The target is a DUF2383 domain-containing protein, and the sequence used here may be just one domain of it. The binding site lies on its helices, where hydrophobic side chains sit beside several arginines. The binder is a nanobody.

Target sequence: MSRAHIIAVGMINSRFVELLAGNTSAQLHAETSMAIEMAHSLGAIDTSEHRHFVARQDRILERQHQDLMAKLEGFRA

Starting nanobody: QVQLVESGGGLVQPGGSLRLSCVDSRSLSEYDPMNWYRQAPGKERELVAALLYNGYTHYADSVKGRFTISRDNAKNTVYLQMRDLKPEDTAVYYCNLGGLDPDGESPWGQGTQVTVSS

Folding the sequences together gives this model.
Amino acid sequence: MSRAHIIAVGMINSRFVELLAGNTSAQLHAETSMAIEMAHSLGAIDTSEHRHFVARQDRILERQHQDLMAKLEGFRA
Amino acid sequence: QVQLVESGGGLVQPGGSLRLSCVDSRSLSEYDPMNWYRQAPGKERELVAALLYNGYTHYADSVKGRFTISRDNAKNTVYLQMRDLKPEDTAVYYCNLGGLDPDGESPWGQGTQVTVSS
């Protein structure tokens, strides 16, 4: 693996760890998206990897949204 | 739709070992790697271990060096090998996908109880 690929995947994975640990901030999501797009634009990750990371982030965002909606529904109930 | 089944919990003495299993009964291979969470009584659910892209792993500081996450793709099973267990590891352990399945169902299972008694 190239050094650029190792660094890019590491930076992206580090942000995913924070998302999975419960950080829902718009800032972290923006950092994650920027890391993925920069890595792809620089050729540090390929198109298949780019698609994987984008889809993964989308699913985490969906999960975070559903968790928030469940909390709000439980509060109203 | 995804059905996650945790198993392998039990009662163990301090210093003991357990291996937890997480099996996807629907065999949906399109999902991202699974993660392990735990929830002790009166506490929030916390991330314990994550299996990320390209074999990258992450562990909570409290379990680093004692727990190992792994995957057997042929069996659609993710494992959490726990060694040198401590009373503070007592919790219900859950495996979880990093997002919702395509049908919008939550991937939380029933969990498996781990009890470490002194």
């Amino acid at each position: 693996m190239s050094r650029a690929h190792i660094i890019a995947v590491g930076m992206i994975n580090s942000r995913f760890v924070e998302l999975l640990a419960g950080n829902t901030s718009a800032q972290l999501h923006a950092e994650t998206s920027m890391a993925i797009e920069m890595a792809h634009s620089l050729g540090a990750i390929d198109t298949s990897e780019h698609r994987h990371f984008v889809a993964r982030q989308d699913r985490i965002l969906e999960r975070q949204h559903q968790d928030l909606m469940a909390k709000l529904e439980g509060f109203r109930a | 739709q995804v059905q996650l089944v945790e198993s392998g919990g039990g009662l163990v003495q301090p210093g003991g070992s357990l291996r937890l299993s997480c099996v996807d009964s629907r065999s949906l291979s399109e999902y991202d790697p699974m993660n392990w969470y735990r929830q002790a009584p009166g506490k929030e659910r916390e991330l314990v271990a994550a299996l990320l892209y390209n074999g990258y792993t992450h562990y909570a500081d409290s379990v680093k060096g004692r727990f190992t996450i792994s995957r057997d793709n042929a069996k659609n099973t993710v494992y959490l090998q726990m060694r040198d267990l401590k009373p503070e590891d007592t919790a219900v352990y859950y495996c979880n996908l990093g997002g919702l399945d395509p049908d919008g169902e939550s991937p939380w299972g029933q969990g498996t109880q781990v009890t470490v008694s002194s």

Every structure and outcome here came from computer prediction, and none was confirmed by experiment. Numbering runs sequentially along each chain rather than following an antibody scheme, and residues belong to the binder unless marked as the target's.

At the start, N35, Y37 and L47 gathered around target L20. In CDR2, L52, Y53 and Y56 met target N13, and H58 lay against target V17. N96 and W108 reached target R63. This nanobody was the first working design, the best so far, on which each mutant was built.

## Mutant 1: Y53R, L100T, P102V

Carrying Y53R, L100T and P102V, the nanobody was predicted to be a much weaker binder than the working design. Y53 had rested against target V9, E49, H52 and F53 and hydrogen-bonded to target E49 and N13, while L100 and P102 only grazed target R59. The mutant had no reliable pose. Losing the well-connected ring is a plausible cause, though not an isolated one.

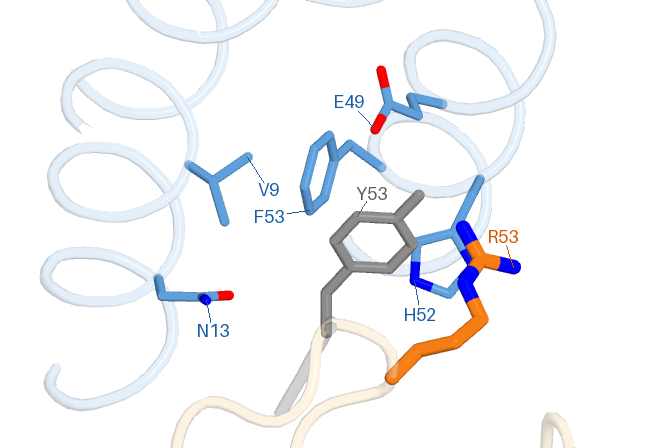
Y53R overlaid on the earlier pose near target V9, E49, H52 and F53, with the old side chain gray, the new one orange and target residues blue. The close-ups each come from a single predicted structure, whose polar contacts are dashed; the discussion ignores those that don't recur across predictions.

## Mutant 2: Y56H, P102S

Relative to the working design, Y56H with P102S was expected to bind far worse. Y56 had leaned on target N13, and P102 hardly reached the target. Histidine offers a smaller, more polar ring and serine loosens a loop, but without a trustworthy pose either explanation is a guess.

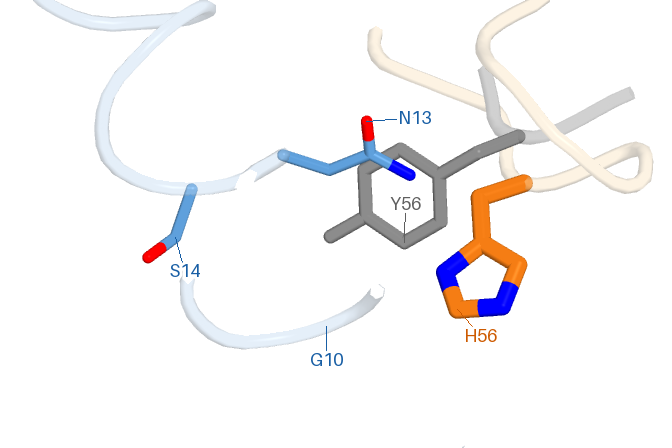
Y56H beside target G10, N13 and S14.

## Mutant 3: P33L, N35S

Predicted affinity for the P33L and N35S variant went down. In CDR1, P33 had brushed target R56 and N35 had touched target L20. The shorter serine may have lost that contact, but the complex was too uncertain to tell.

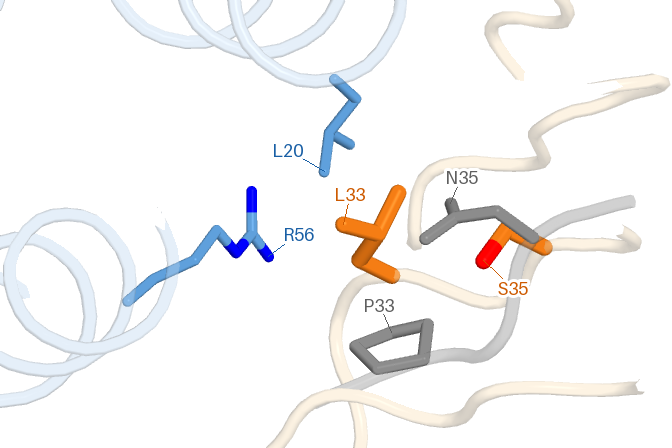
P33L and N35S with target L20 and R56.

## Mutant 4: Y31R, Y56L, G99R

With Y31R, Y56L and G99R, the nanobody was modelled as a far weaker binder, and it found no dependable pose. Y31 had no steady contact, Y56 lay on target N13, and G99 skimmed target R59. Two added arginines may have been unwelcome near an already positive patch, and the ring at 56 was gone too.

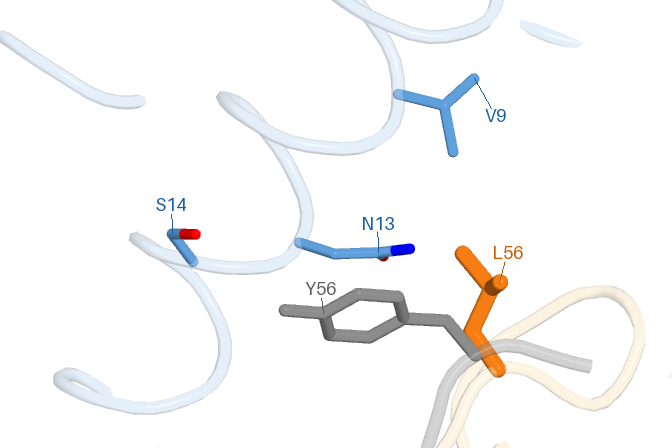
Y56L overlaid on the earlier pose near target V9, N13 and S14.

## Mutant 5: N35F, L100R

The pairing of N35F and L100R was predicted to bind much worse than the working design. A bulky ring replaced the small amide against target L20, and a positive charge replaced the leucine near target R59. Crowding or repulsion could be responsible, though no clear pose emerged to show either.

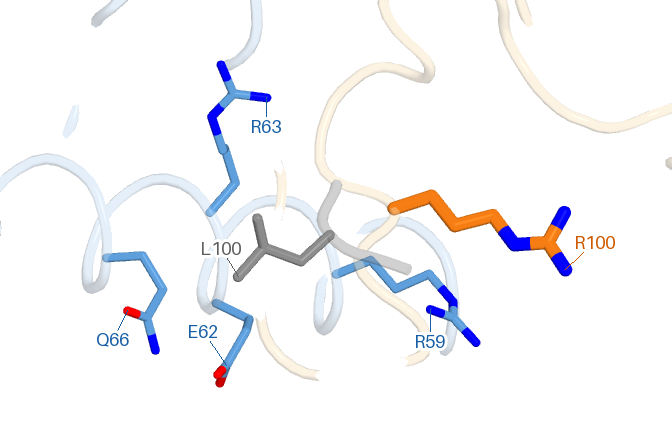
L100R overlaid on the earlier pose near target R59, E62, R63 and Q66.

## Mutant 6: P33F, G98M

Predicted affinity went up with P33F and G98M. Both original residues had made only glancing contact. F33 now pressed against target F16 and R56, while M98, in CDR3, spread across target L20, R59, I60 and R63 and made a backbone hydrogen bond to target R56. L100 also gained target R56, although Y53 lost target H52.

Together the larger hydrophobic side chains probably filled unused space, helped by the carbon stems of the arginines, which make good packing surfaces. This became the working design.

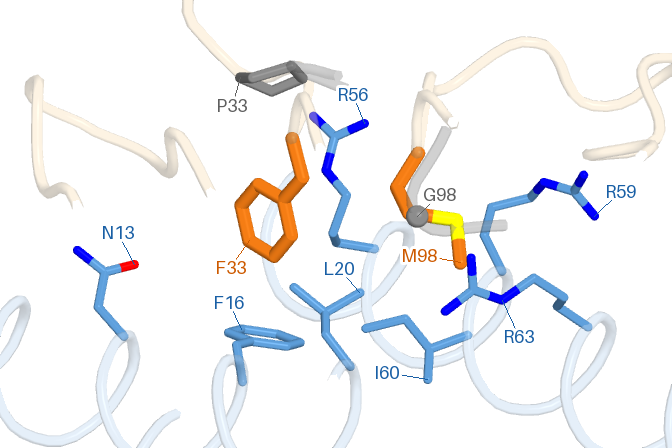
P33F and G98M among target F16, L20, R56, R59, I60 and R63.

## Mutant 7: H58Y, L100Y, G104E

Carrying H58Y, L100Y and G104E, the nanobody was expected to be a weaker binder. Y58 kept the contact with target V17, E104 added a backbone hydrogen bond to target R59, and F33 reached target L20. However, where L100 had touched target H52, A55 and R56, tyrosine kept only the histidine. That loss may have outweighed the gains.

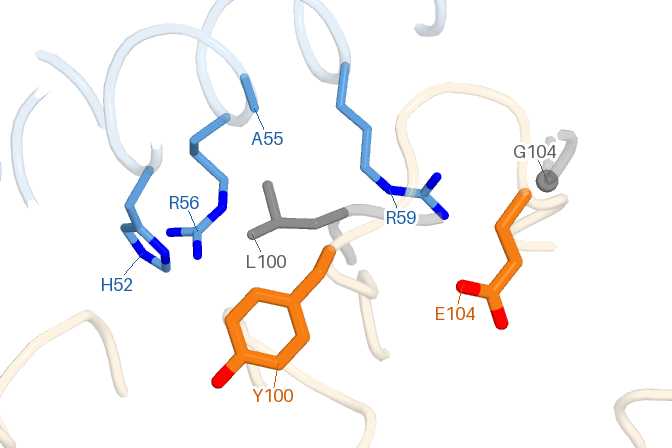
L100Y and G104E with target H52, A55, R56 and R59.

## Mutant 8: Y53N, M98R

Against the working design, Y53N plus M98R was predicted to bind far worse, leaving no credible pose. Asparagine removed the ring that lay on target V9, E49 and F53. Arginine put a charge where methionine had nestled between target L20, I60, R59 and R63, which looks a poor match for hydrophobic and positive neighbors alike.

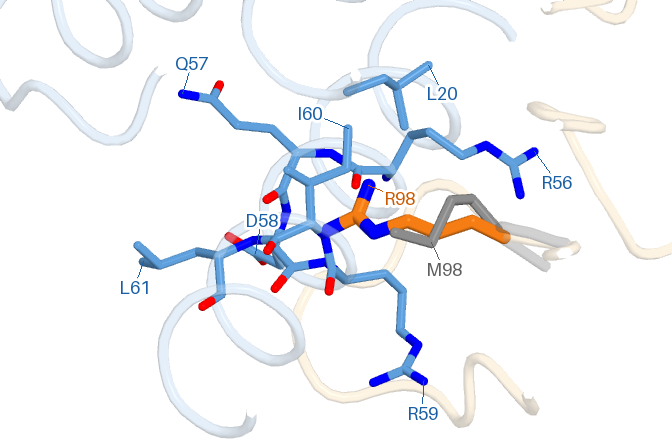
M98R overlaid on the earlier pose near target L20, R56, R59 and I60.

## Mutant 9: Y31F, Y53K, L100M

Predicted affinity for the Y31F, Y53K and L100M variant fell sharply. By now Y31 touched target H52 and hydrogen-bonded through its backbone to target R56, and L100 lay along target H52, A55 and R56. Lysine at 53 was the least conservative edit, giving up the tyrosine's ring, but with no settled pose the blame cannot be divided.

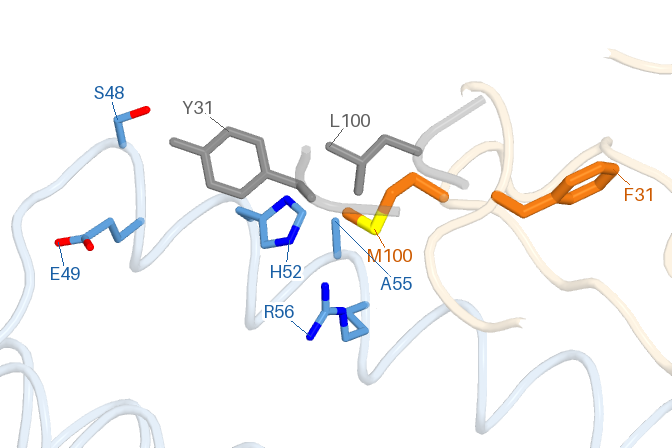
Y31F and L100M near target E49, H52, A55 and R56.

## Mutant 10: L52K, N96D

With L52K and N96D, the nanobody was modelled as a much weaker binder. L52 had rested on target N13, and N96 had hydrogen-bonded to target R63. Aspartate could in principle pair with that arginine, but no reliable pose appeared. Burying new charges at the interface may have cost too much.

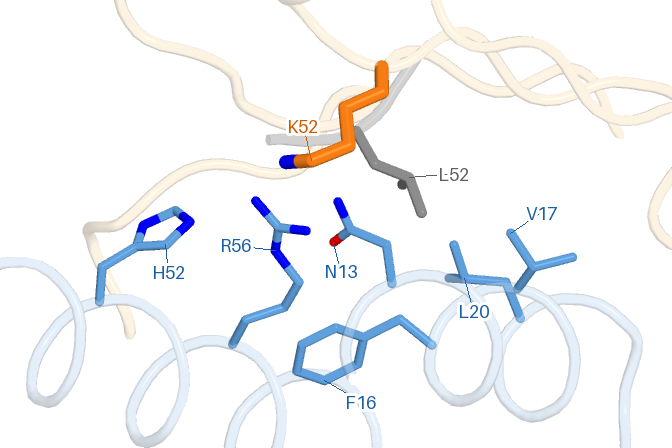
L52K near target N13, F16, V17 and L20.

## Mutant 11: L52F, M98I, G104E

Relative to the working design, the combination of L52F, M98I and G104E was predicted to bind better. Leucine at 52 had touched only target N13, whereas phenylalanine also covered target F16, V17 and L20. I98 kept only target R63 of methionine's contacts, but F33 reached target L20, and both G99 and E104 made backbone hydrogen bonds to target R59. Y53 traded its links to target V9, N13 and E49 for contact with target R56.

The ring's broader hydrophobic reach is an attractive explanation, though no edit was tested alone. All three were carried into the new working design.

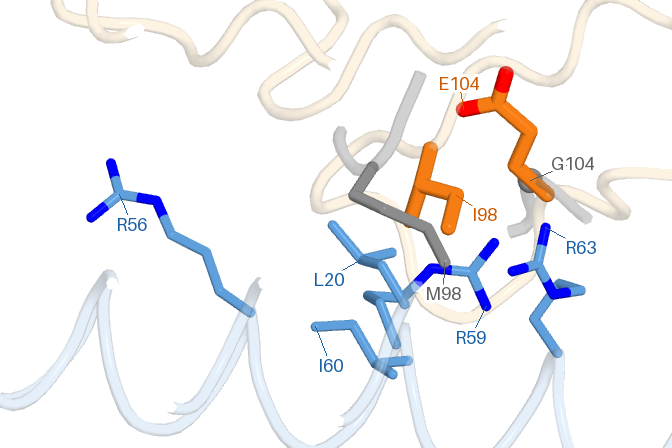
M98I and G104E with target L20, R56, R59, I60 and R63.

## Mutant 12: G99D, L100W

Predicted affinity dropped steeply with G99D and L100W. D99 preserved the backbone bond to target R59. W100 formed another and touched target H52, but gave up leucine's hold on target A55 and R56. Y53 lost target R56, while E104 and W108 lost hydrogen bonds to target R59 and D67, suggesting that the bulkier loop unsettled its surroundings.

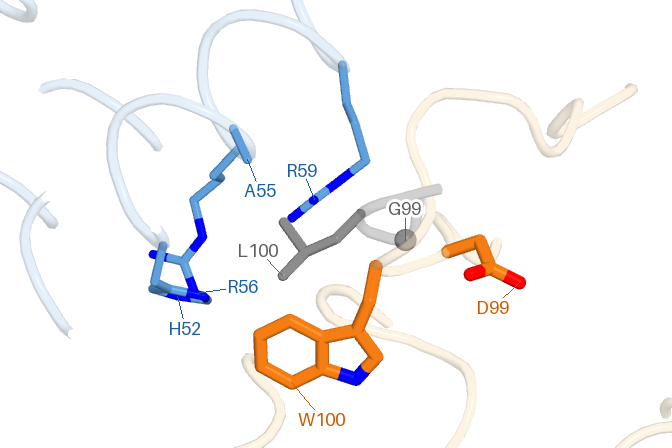
G99D and L100W with target H52, A55, R56 and R59.

## Mutant 13: F33W, N54S

Carrying F33W and N54S, the nanobody was predicted to be a far weaker binder. W33 kept target L20, R56 and I60 but exchanged target F16 for R59. S54 lost asparagine's faint contacts with target V9 and N13, and Y56 came away from target V17. Tryptophan may have been too large, although these modest shifts hardly explain so big a drop.

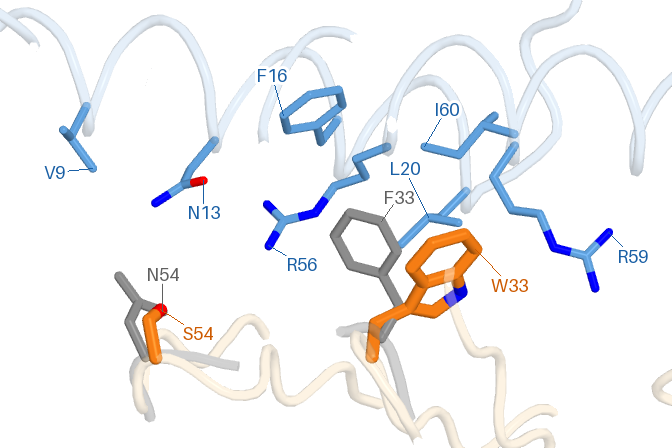
F33W and N54S with target V9, N13, F16, L20, R56, R59 and I60.

## Mutant 14: D32F, Y53L

Compared with the working design, D32F with Y53L was expected to bind much worse and had no dependable pose. Both original residues had lain against target R56, and D32 had also formed a salt bridge with it. Phenylalanine cannot replace that charge pairing, a likely contributor to the loss.

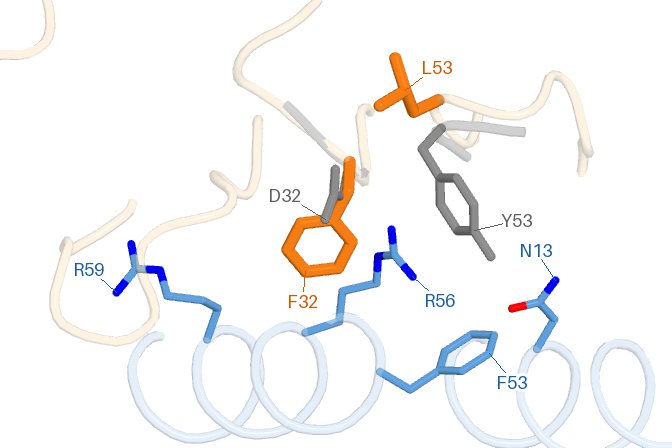
D32F and Y53L overlaid on the earlier pose near target N13, F53, R56 and R59.

## Mutant 15: F33E, I98M, S106G

Predicted affinity for the F33E, I98M and S106G variant went far down, and its pose was unresolved. F33 had covered target F16, L20, R56 and I60, I98 had met target R63, and S106 had been peripheral. Methionine at 98 had been tolerated earlier, so suspicion falls mainly on placing glutamate against a largely hydrophobic patch.

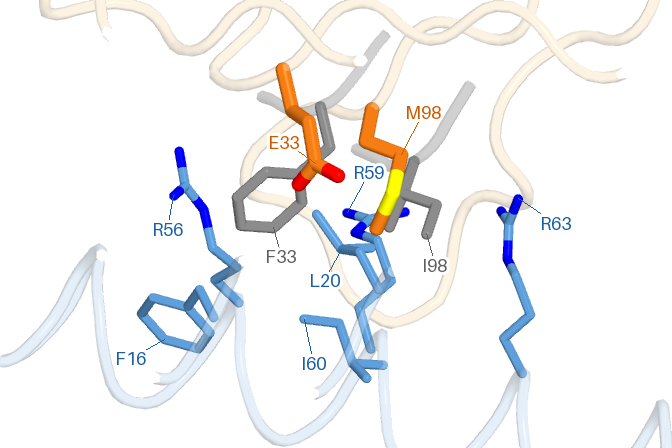
F33E and I98M near target F16, L20, R56, I60 and R63.

## Mutant 16: F33Y, Y53N

With F33Y and Y53N, the nanobody was modelled as a weaker binder. Y33 held target L20, R56 and I60 but lost target F16, and N53 merely brushed target H52 and R56. D32 gained a hydrogen bond to target H52 but packed less on target R56. F52 moved from target N13 to R56, and Y56 lost target V17. The added hydroxyl at 33 or the missing ring at 53 could have been the cost.

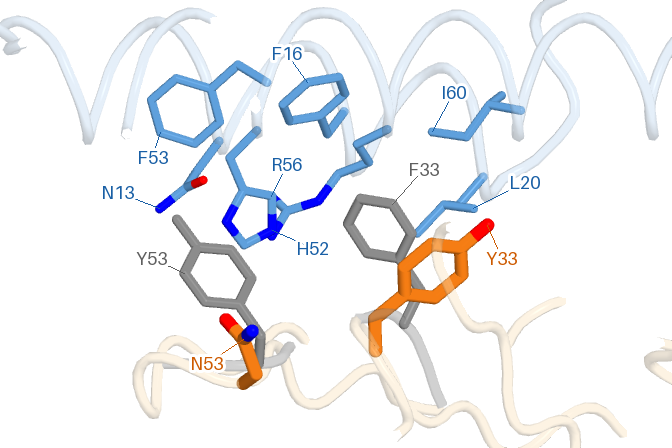
F33Y and Y53N with target F16, L20, H52, R56 and I60.

## Mutant 17: F33I, Y56F

Relative to the working design, F33I with Y56F was predicted to bind better. I33 retained target L20, R56 and I60 while releasing target F16, so that contact appeared dispensable. F56 kept target V17 and added target N13. D32 shifted its packing from target R56 to H52, adding a hydrogen bond there, and Y37 settled against target R63. F52 lost target V17, and Y53 lost target R56.

A compact side chain at 33 and a less polar ring at 56 may together have allowed a closer fit. This became the working design.

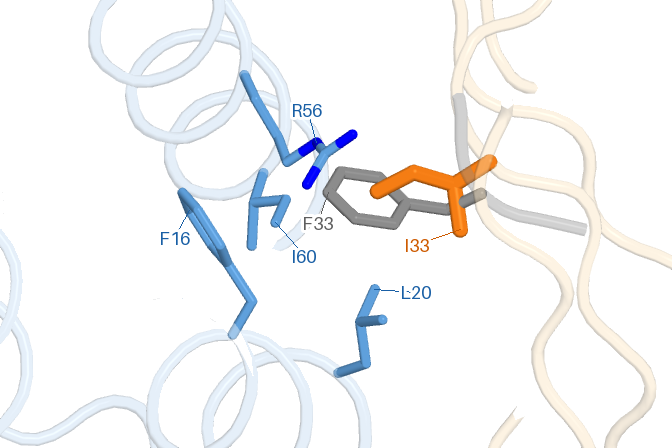
F33I with target F16, L20, R56 and I60.

## Mutant 18: F52Q, E104Y

Predicted affinity fell a long way with F52Q and E104Y. F52 had spanned target N13, F16, L20 and R56, but glutamine kept only target N13, hydrogen-bonding to its backbone. Y104 preserved the backbone bond to target R59. Y53 regained target E49 and F53, while D32 lost target H52 and I33 lost target I60. The new polar contacts apparently could not replace the hydrophobic cover.

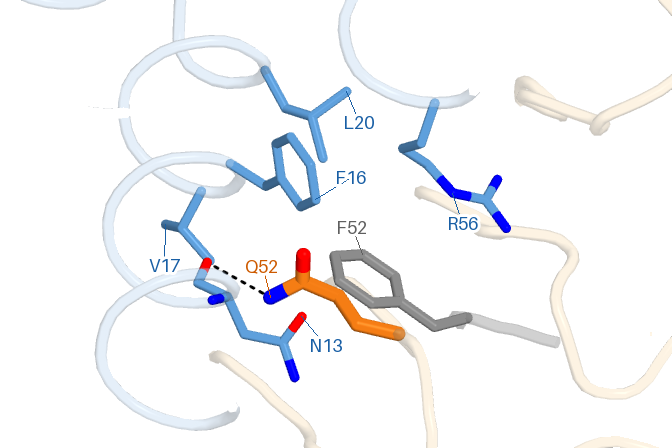
F52Q with target N13, F16, V17, L20 and R56.

## Mutant 19: E30N, I33Y, F56Y

Carrying E30N, I33Y and F56Y, the nanobody was expected to be a much weaker binder, with no reliable pose. E30 had no steady contact, I33 had sat on target L20, R56 and I60, and F56 on target N13 and V17. The polar rings may have fitted less well, but both were present in mutant 16, which kept its pose, so the contacts do not fully explain the result.

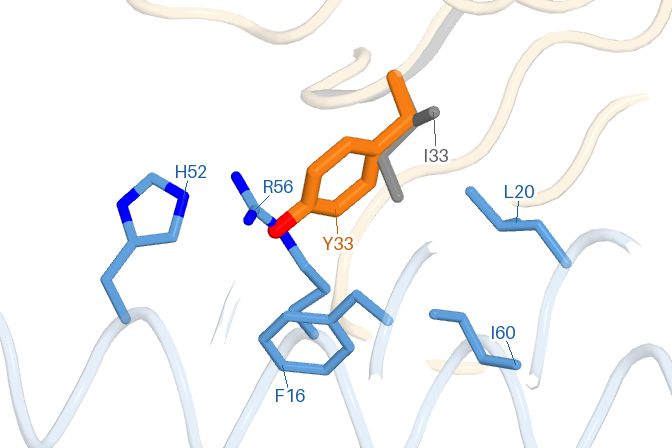
I33Y overlaid on the earlier pose near target F16, L20, R56 and I60.

## What this target wants

The best design overall was mutant 17, which differed from the start by P33I, L52F, Y56F, G98I and G104E. It had a confidently modelled interface and was predicted to bind far better than the starting nanobody.

Final sequence: QVQLVESGGGLVQPGGSLRLSCVDSRSLSEYDIMNWYRQAPGKERELVAALFYNGFTHYADSVKGRFTISRDNAKNTVYLQMRDLKPEDTAVYYCNLIGLDPDEESPWGQGTQVTVSS

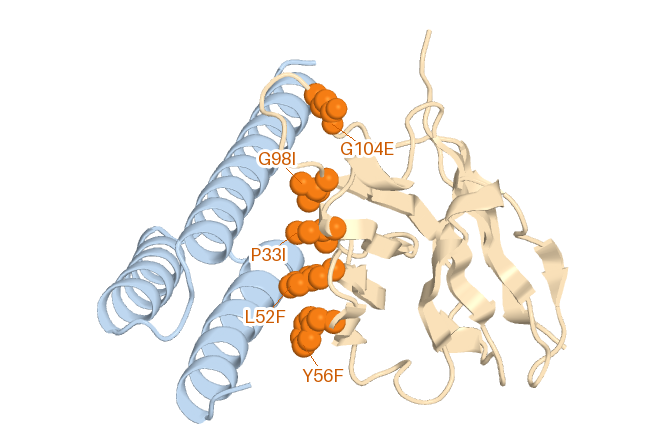
The whole final complex, with the target pale blue, the binder pale orange and side chains that differ from the start shown as orange spheres.

Since edits always came in groups, preferences at single positions are inferences. The predictions favor hydrophobic cover over target F16, V17, L20 and I60: isoleucine or phenylalanine at 33, and phenylalanine at 52 and 56, supported by Y37, L47 and H58. Along the arginine-rich helix, they favor isoleucine or methionine at 98 against target R63, and leucine at 100 against target H52, A55 and R56.

Polar anchors completed the modelled interface, with D32 bonding to target H52 and R56, Y37 and N96 to target R63, and W108 to target D67. E104 held target R59 through a backbone bond, so its charge may not be essential.

The predictions argue against new positive charges, charged or polar side chains at 33 and 52, and oversized rings at 33 and 100. They also favor keeping Y53: it had no steady contact in the final design, yet every mutant that replaced it was predicted to bind worse.